Tuning a nanobody against acireductone dioxygenase 3

The starting design is a 116-residue nanobody modelled against acireductone dioxygenase 3 from flowering plants (Mesangiospermae). Every structure and binding outcome here comes from computation, not experiment.

Target: MGEVVKDGREEVIQAWYMDDSEEDQRLPHHKDPKEFLSLDKLAELGVLSWRLDADNYETDEDLKKIRESRGYSYMDFCEVCPEKLPNYEVKVKSFFEEHLHTDEEIRYCVAGSGYFDVRDRNEAWIRVWVKKGGMIVLPAGIYHRFTVDSDNYIKAMRLFVGEPVWTPYNRPHDHLPARKEYIDNFVKVNEGGVIDASA

Starting nanobody: QVQLVESGGGLVQPRGSLRLSCAASGFDVRDHNVSWYRQAPGKEREMVSTIYVDGGSTNYSDSVKGRFTISRDNAKNTVYLHMNSLKPEDTAVYYCNAYYFDENPWGQGTQVTVSS

A model of the two together, with the target as the first chain:
Amino acid sequence: MGEVVKDGREEVIQAWYMDDSEEDQRLPHHKDPKEFLSLDKLAELGVLSWRLDADNYETDEDLKKIRESRGYSYMDFCEVCPEKLPNYEVKVKSFFEEHLHTDEEIRYCVAGSGYFDVRDRNEAWIRVWVKKGGMIVLPAGIYHRFTVDSDNYIKAMRLFVGEPVWTPYNRPHDHLPARKEYIDNFVKVNEGGVIDASA
Amino acid sequence: QVQLVESGGGLVQPRGSLRLSCAASGFDVRDHNVSWYRQAPGKEREMVSTIYVDGGSTNYSDSVKGRFTISRDNAKNTVYLHMNSLKPEDTAVYYCNAYYFDENPWGQGTQVTVSS
């Protein structure tokens, strides 16, 4: 049996196509059989990911390099759990409304875990499970939603270029420049690679 | 419920000192950047000082540099604004504010009046 080189990010970030069930949003929602997707394939949708040392984030040179190279000058934390978030069940449902932002959404899980769901090119839901040590970047204009998993706990570092604008735009908001740019960069570019076959 | 409650304002003579308090409930001041703002009569609300999560670094507007000091007491879940060498132009309602998820809640503020 030969050695398989593993993507070290898979220790803290896993992605799969979701089933069609309307069961509790905090369940995994795997298809049967399960349909995992590589983080490199997720990157084709503009979703970036890293594995970082969450126990030492204050002194982590890898985190510092990412922040410097991408301009993430702003930082704070958010902690989502029943004990610390007032109106928890209402807010967890609110986070799960499909939306986009006109800026990148940058989240680094320093404790707990959660799900970030994104659409692929064919509008199928992909569920991205981010655990402690996982950092994910959702590009501006991608439609997505968030939920905790069944452990009901995540603490995430939020990053931003400059002063944050946290405004969500619930779908549909296809007229926004950020949405059009997302389509041009990550949807139409892939269609361009197939256009010769379809034209 | 998330709240920021300002206190410690009052009437003070020029060159006097005051300490304002911003007591937080429903969130941890260690996890959020907290700013003091002020609004003088007939003027726009303006930033005075910010204390950042990122290493506890601080920022001050030019009008208060060297006279005001922002600090954080994690045990009391409170941010302070120490105001020294007060001037009549420092007269304003002072507010503290933080980003909390996708909102910036504002309190009622605390009045500081500097007059002889």

Numbering runs sequentially along each chain, without an antibody scheme. The nanobody sits along a target strand spanning S73 to V80. In CDR1, D31 forms a backbone-to-backbone hydrogen bond with target F77 and a salt bridge with K155, despite lying near the negative E79, while N33 bonds to the backbone of target M75. In CDR2, V53 covers target M75 and F77, and D54 pairs with target R67. In CDR3, Y99 meets target Y74, E163 and P164, Y100 leans on target L85, and F101 nestles among target C78, V80, L85 and F95. Framework V2 touches target P86.

All mutations are in the binder, and each variant is built on and compared with the best design so far.

1. Does D31Y+V34M tend to improve or spoil binding? Prediction: It tends to spoil it badly. The variant cannot be placed reliably on the target. Tyrosine lacks the charge with which D31 engages target K155, a plausible cause, though V34, which has no lasting contact, changes too.

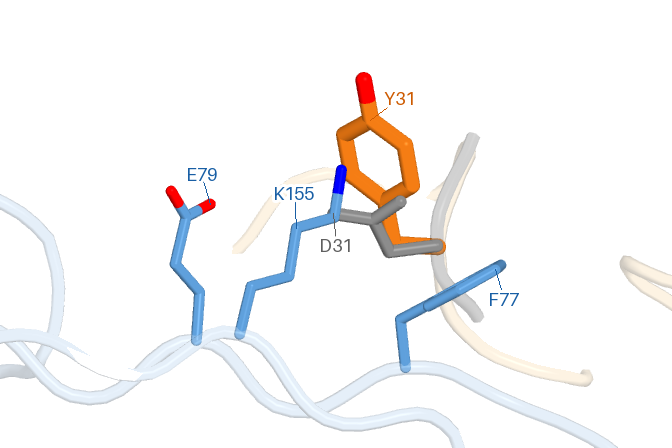
D31Y beside target F77, E79 and K155, with the old side chain gray, the new one orange and target residues blue. Dashes in these pictures mark polar contacts in a single prediction; a bond that most other predictions lack is treated as absent in the text.

2. Is D31A+F101L a gain, a loss or a wash? Prediction: A large loss. No dependable binding arrangement emerges. Alanine cannot pair with target K155, and leucine offers less surface than phenylalanine to the hydrophobic pocket around target V80 and F95. Either could be responsible.

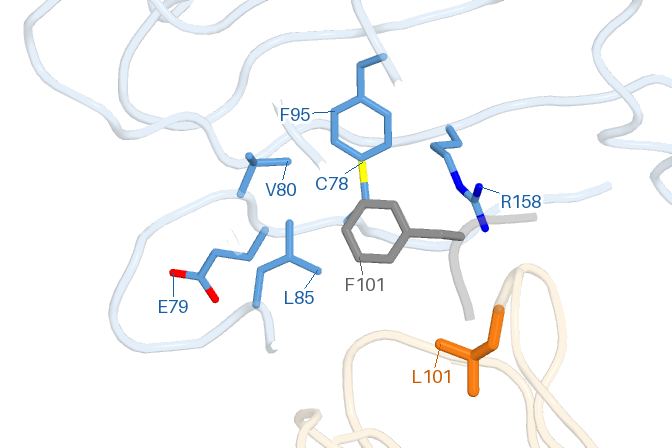
F101L, overlaid on the earlier pose, with target C78, V80, L85 and F95.

3. Is F101W+D102W expected to bind more strongly? Prediction: No, it appears to bind far more weakly. Its position becomes uncertain. Tryptophan may be too bulky for the F101 pocket, and a second one may crowd the spot where D102 only grazes target R158 and W166.

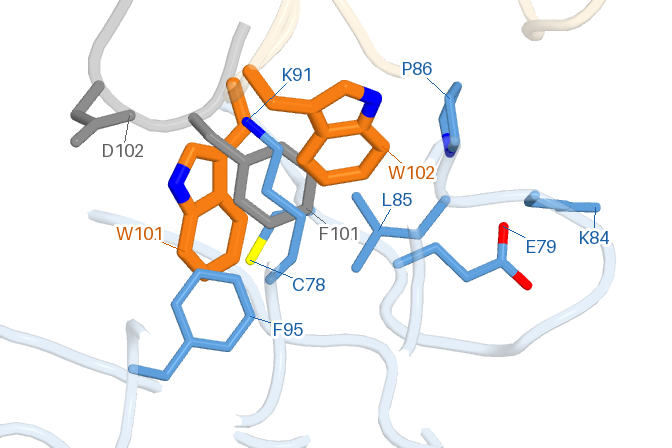
F101W+D102W near target C78, L85, K91 and F95.

4. Is D54S+F101L a stronger binder, a weaker binder or no change? Prediction: A much weaker binder. The model finds no convincing fit. Serine gives up the salt bridge to target R67, while leucine again replaces the ring in the pocket, so the blame cannot be divided.

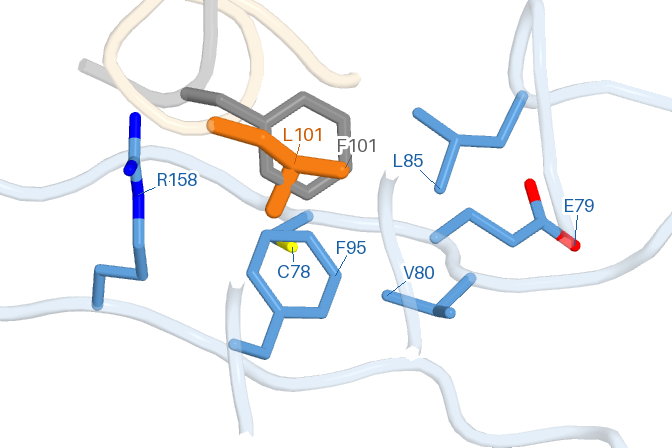
F101L among target C78, V80, L85, F95 and R158.

5. Does the nanobody bind better with N33S+G55K? Prediction: Yes, better. Position 33 trades its bond to the backbone of target M75 for a hydrogen bond and close contact with target Y74. Binder Y52 now also rests against target Y74 and E163, hydrogen-bonding to the latter, perhaps because serine leaves it room. K55 stays clear of the target, as G55 does. Both mutations carry forward.

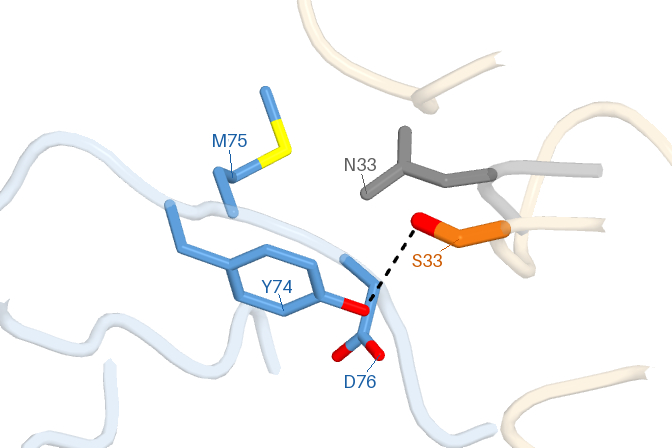
N33S beside target Y74, M75 and D76.

6. Does Y52F+D54E tend to improve or spoil binding? Prediction: It tends to spoil it severely. The docking becomes unreliable. Phenylalanine lacks the hydroxyl that tyrosine can offer target E163, which may matter. Glutamate keeps the charge that suits target R67 but lengthens its reach.

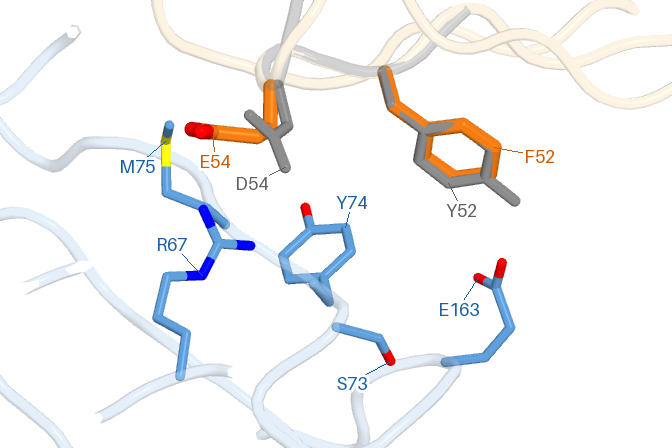
Y52F+D54E, overlaid on the earlier pose, with target R67, Y74, M75 and E163.

7. Is V53L+Y99W a gain, a loss or a wash? Prediction: A heavy loss. No clear placement survives. V53 lies against target M75, D76 and F77, and Y99 sits against target Y74 and P164 while bonding to E163. Larger side chains may not fit these close quarters.

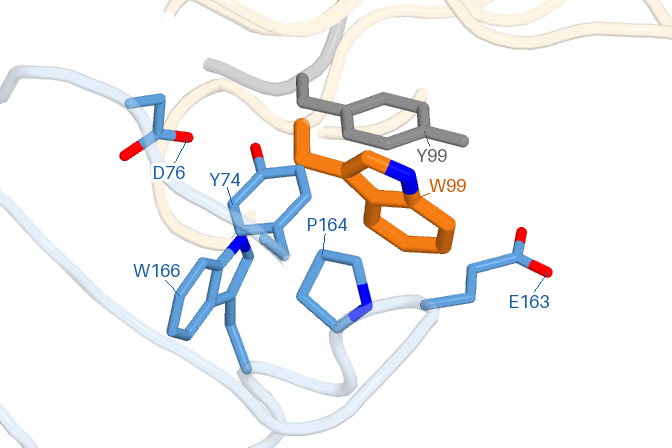
Y99W near target Y74, E163, P164 and W166.

8. Is H32N+S57R expected to bind more strongly? Prediction: Yes, it appears to bind more strongly. Position 32 only brushes target F77, before and after. Arginine, however, reaches across a gap that serine leaves open and hydrogen-bonds to the backbone of target S73, the likelier source of the gain. Both mutations are kept.

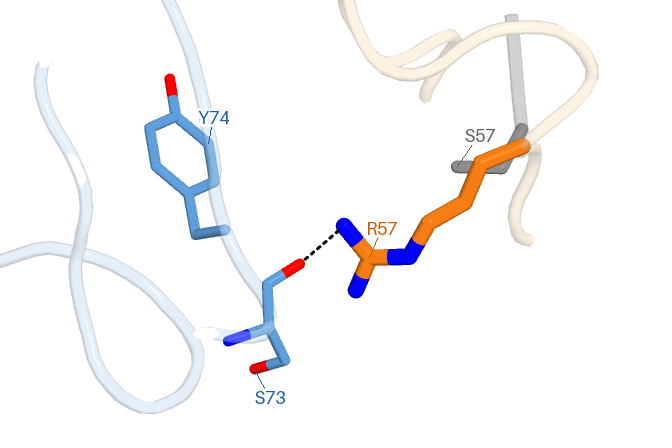
S57R beside target S73 and Y74.

9. Is D31S+Y100K a stronger binder, a weaker binder or no change? Prediction: A far weaker binder. The model cannot settle on an arrangement. Serine removes the charge facing target K155, and lysine puts a charge where Y100 now lightly touches the nonpolar target L85 and P86. Both could hurt.

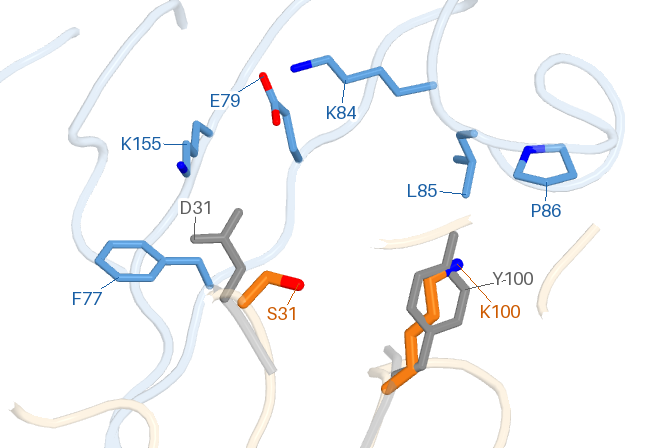
D31S+Y100K, overlaid on the earlier pose, with target F77, L85, P86 and K155.

10. Does the nanobody bind better with D31F+Y52I? Prediction: No, much worse. Its placement is again doubtful. Phenylalanine cannot pair with target K155, and isoleucine has neither a ring to lay against target Y74 nor a hydroxyl for E163. Polar interactions seem to matter here.

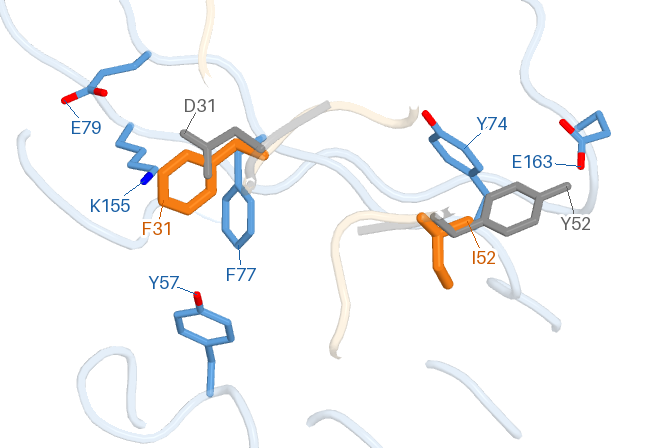
D31F+Y52I, overlaid on the earlier pose, with target Y74, F77, K155 and E163.

11. Does Y100W+N104R tend to improve or spoil binding? Prediction: It tends to improve it. Where tyrosine skims target L85 and P86, the broader tryptophan ring settles against target L85 and K91. That added contact probably helps, though an indirect effect is possible from position 104, which stays off the target throughout. Both mutations carry forward.

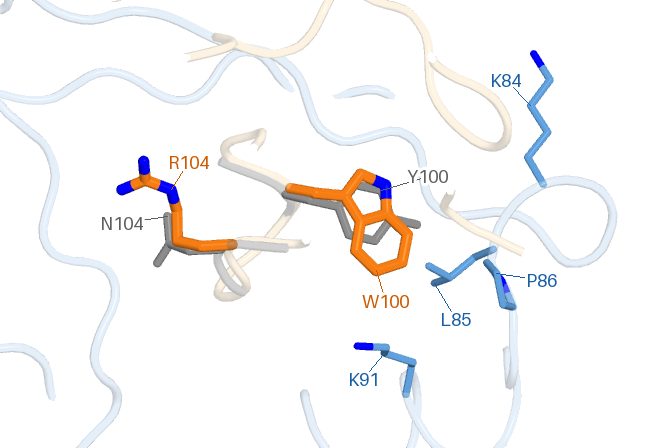
Y100W+N104R with target K84, L85, P86 and K91.

12. Is V53L+F101I a gain, a loss or a wash? Prediction: A large loss. There is no trustworthy fit. Both positions stay hydrophobic, so shape may be the issue: leucine adds length against the target strand, and branched isoleucine cannot mimic a flat ring in the pocket.

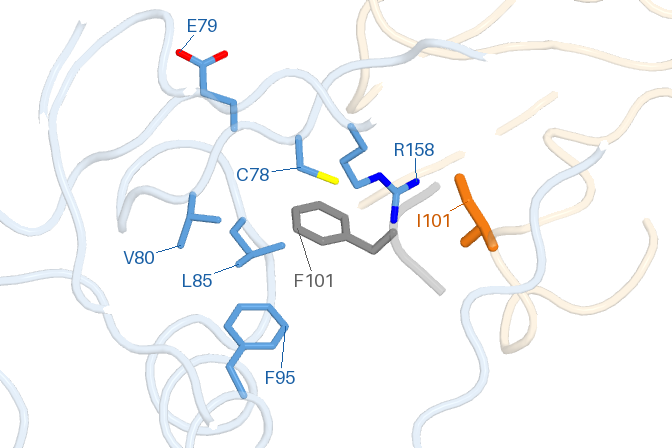
F101I, overlaid on the earlier pose, with target C78, V80, L85 and F95.

13. Is Y99G+F101H expected to bind more strongly? Prediction: No, it appears to bind far more weakly. Glycine retains only a faint touch on target Y74, losing E163 and P164. Histidine holds neither the pocket contacts nor the backbone hydrogen bond to target R158, perhaps because its ring is smaller and more polar.

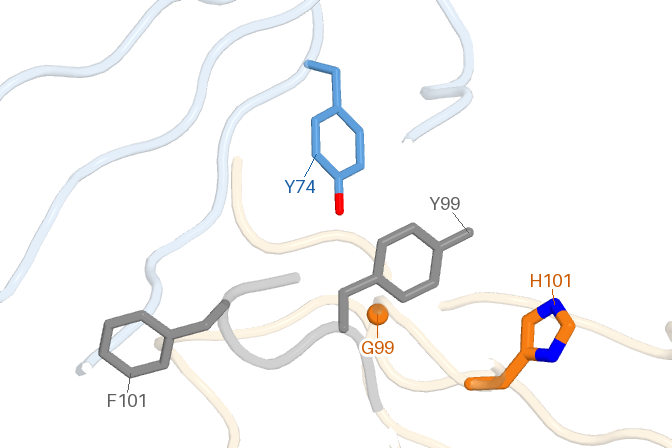
Y99G+F101H near target Y74, with the old binder overlaid on the new pose.

14. Is V34M+D54E a stronger binder, a weaker binder or no change? Prediction: Essentially no change. Glutamate preserves the salt bridge with target R67 and the contact with M75, position 34 stays off the target, and binder S33 sits closer against target Y74. Neither mutation is kept. Their tolerance here points to D31Y and Y52F as the likelier culprits in variants 1 and 6, although the surrounding sequence differs.

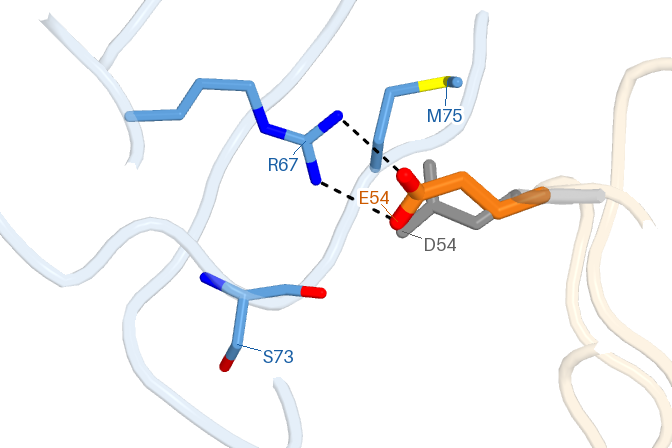
D54E beside target R67, S73 and M75.

15. Does the nanobody bind better with Y52H+R57Q? Prediction: No, worse. Histidine still rests against target Y74 but loses E163, and glutamine drops the bond to the backbone of target S73. Both side chains may simply be too short. Extra contact between binder Y99 and target E163 does not appear to compensate.

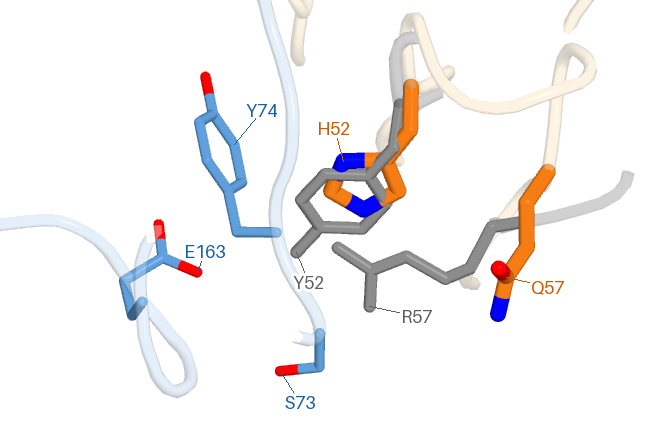
Y52H+R57Q with target S73, Y74 and E163.

16. Does D54Y+D102E tend to improve or spoil binding? Prediction: It tends to spoil it greatly. Tyrosine touches target R67 and M75 but forms no salt bridge. E102 gains one with target K91 and presses against W166, which D102 only grazes. The lost pairing with R67 may outweigh this, though E102 could carry a cost of its own.

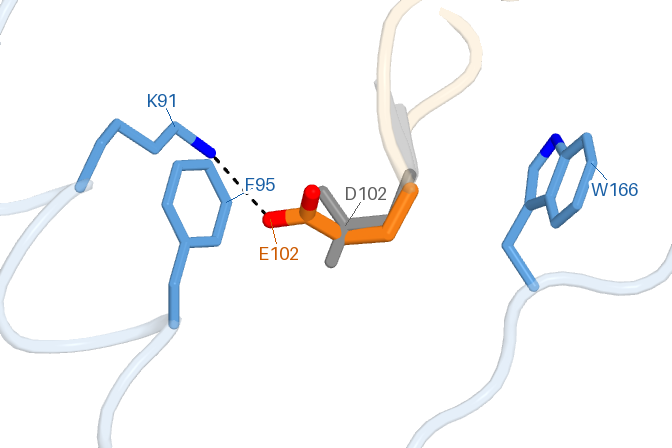
D102E near target K91, F95 and W166.

17. Is S33D+D102Q a gain, a loss or a wash? Prediction: A steep loss. The variant has no reliable placement. S33 only lightly touches target Y74, and D102 target R158 and W166, so these contacts do not explain the result. Adding a charge at 33 or removing one at 102 may be disruptive.

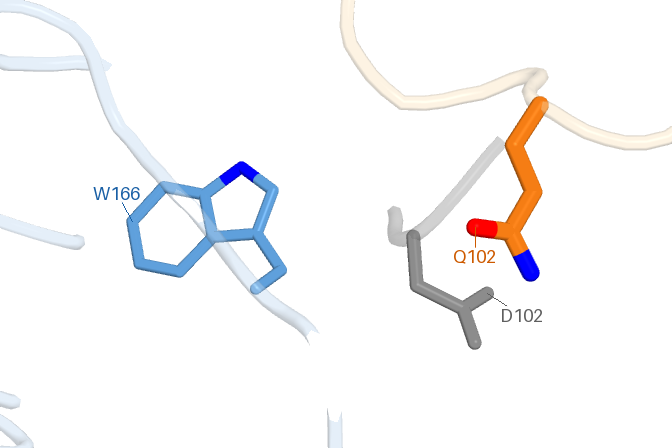
D102Q, overlaid on the earlier pose, near target W166.

The best design overall is variant 11, which carries H32N+N33S+G55K+S57R+Y100W+N104R. It is predicted to bind far better than the start, with a confidently modelled interface that also includes a salt bridge from binder E103 to target K91.

Final nanobody: QVQLVESGGGLVQPRGSLRLSCAASGFDVRDNSVSWYRQAPGKEREMVSTIYVDKGRTNYSDSVKGRFTISRDNAKNTVYLHMNSLKPEDTAVYYCNAYWFDERPWGQGTQVTVSS

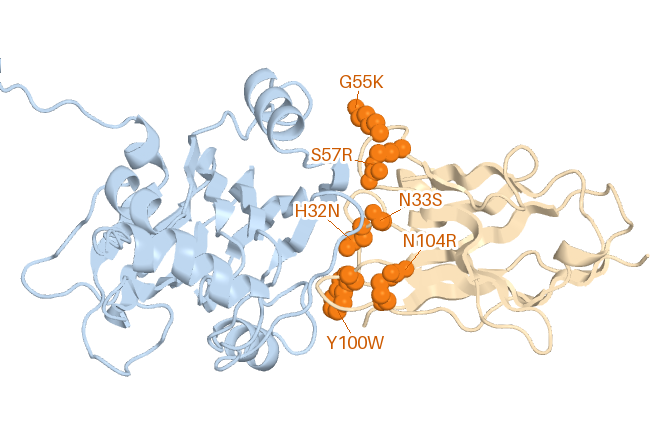
The final complex, with the target pale blue, the binder pale orange and side chains that differ from the start as orange spheres.

What does this target want from a binder? Because mutations come in pairs, each preference is an inference. The predictions favor phenylalanine at binder position 101, filling the pocket of target C78, V80, L85 and F95, and tryptophan at 100, against target L85 and K91. They favor aspartate at 31 for target K155 and either acidic residue at 54 for target R67. They also favor tyrosines at 52 and 99 to engage target Y74 and E163, a compact valine at 53 against the strand, a small neutral residue at 33, and arginine at 57 to reach the backbone of target S73.

The predictions argue against removing the charge at 31 or 54, replacing either tyrosine, enlarging V53, or exchanging F101, even for another hydrophobic residue. D102 also seems best left alone despite its slight contact, since every variant that alters it is predicted to bind far more weakly.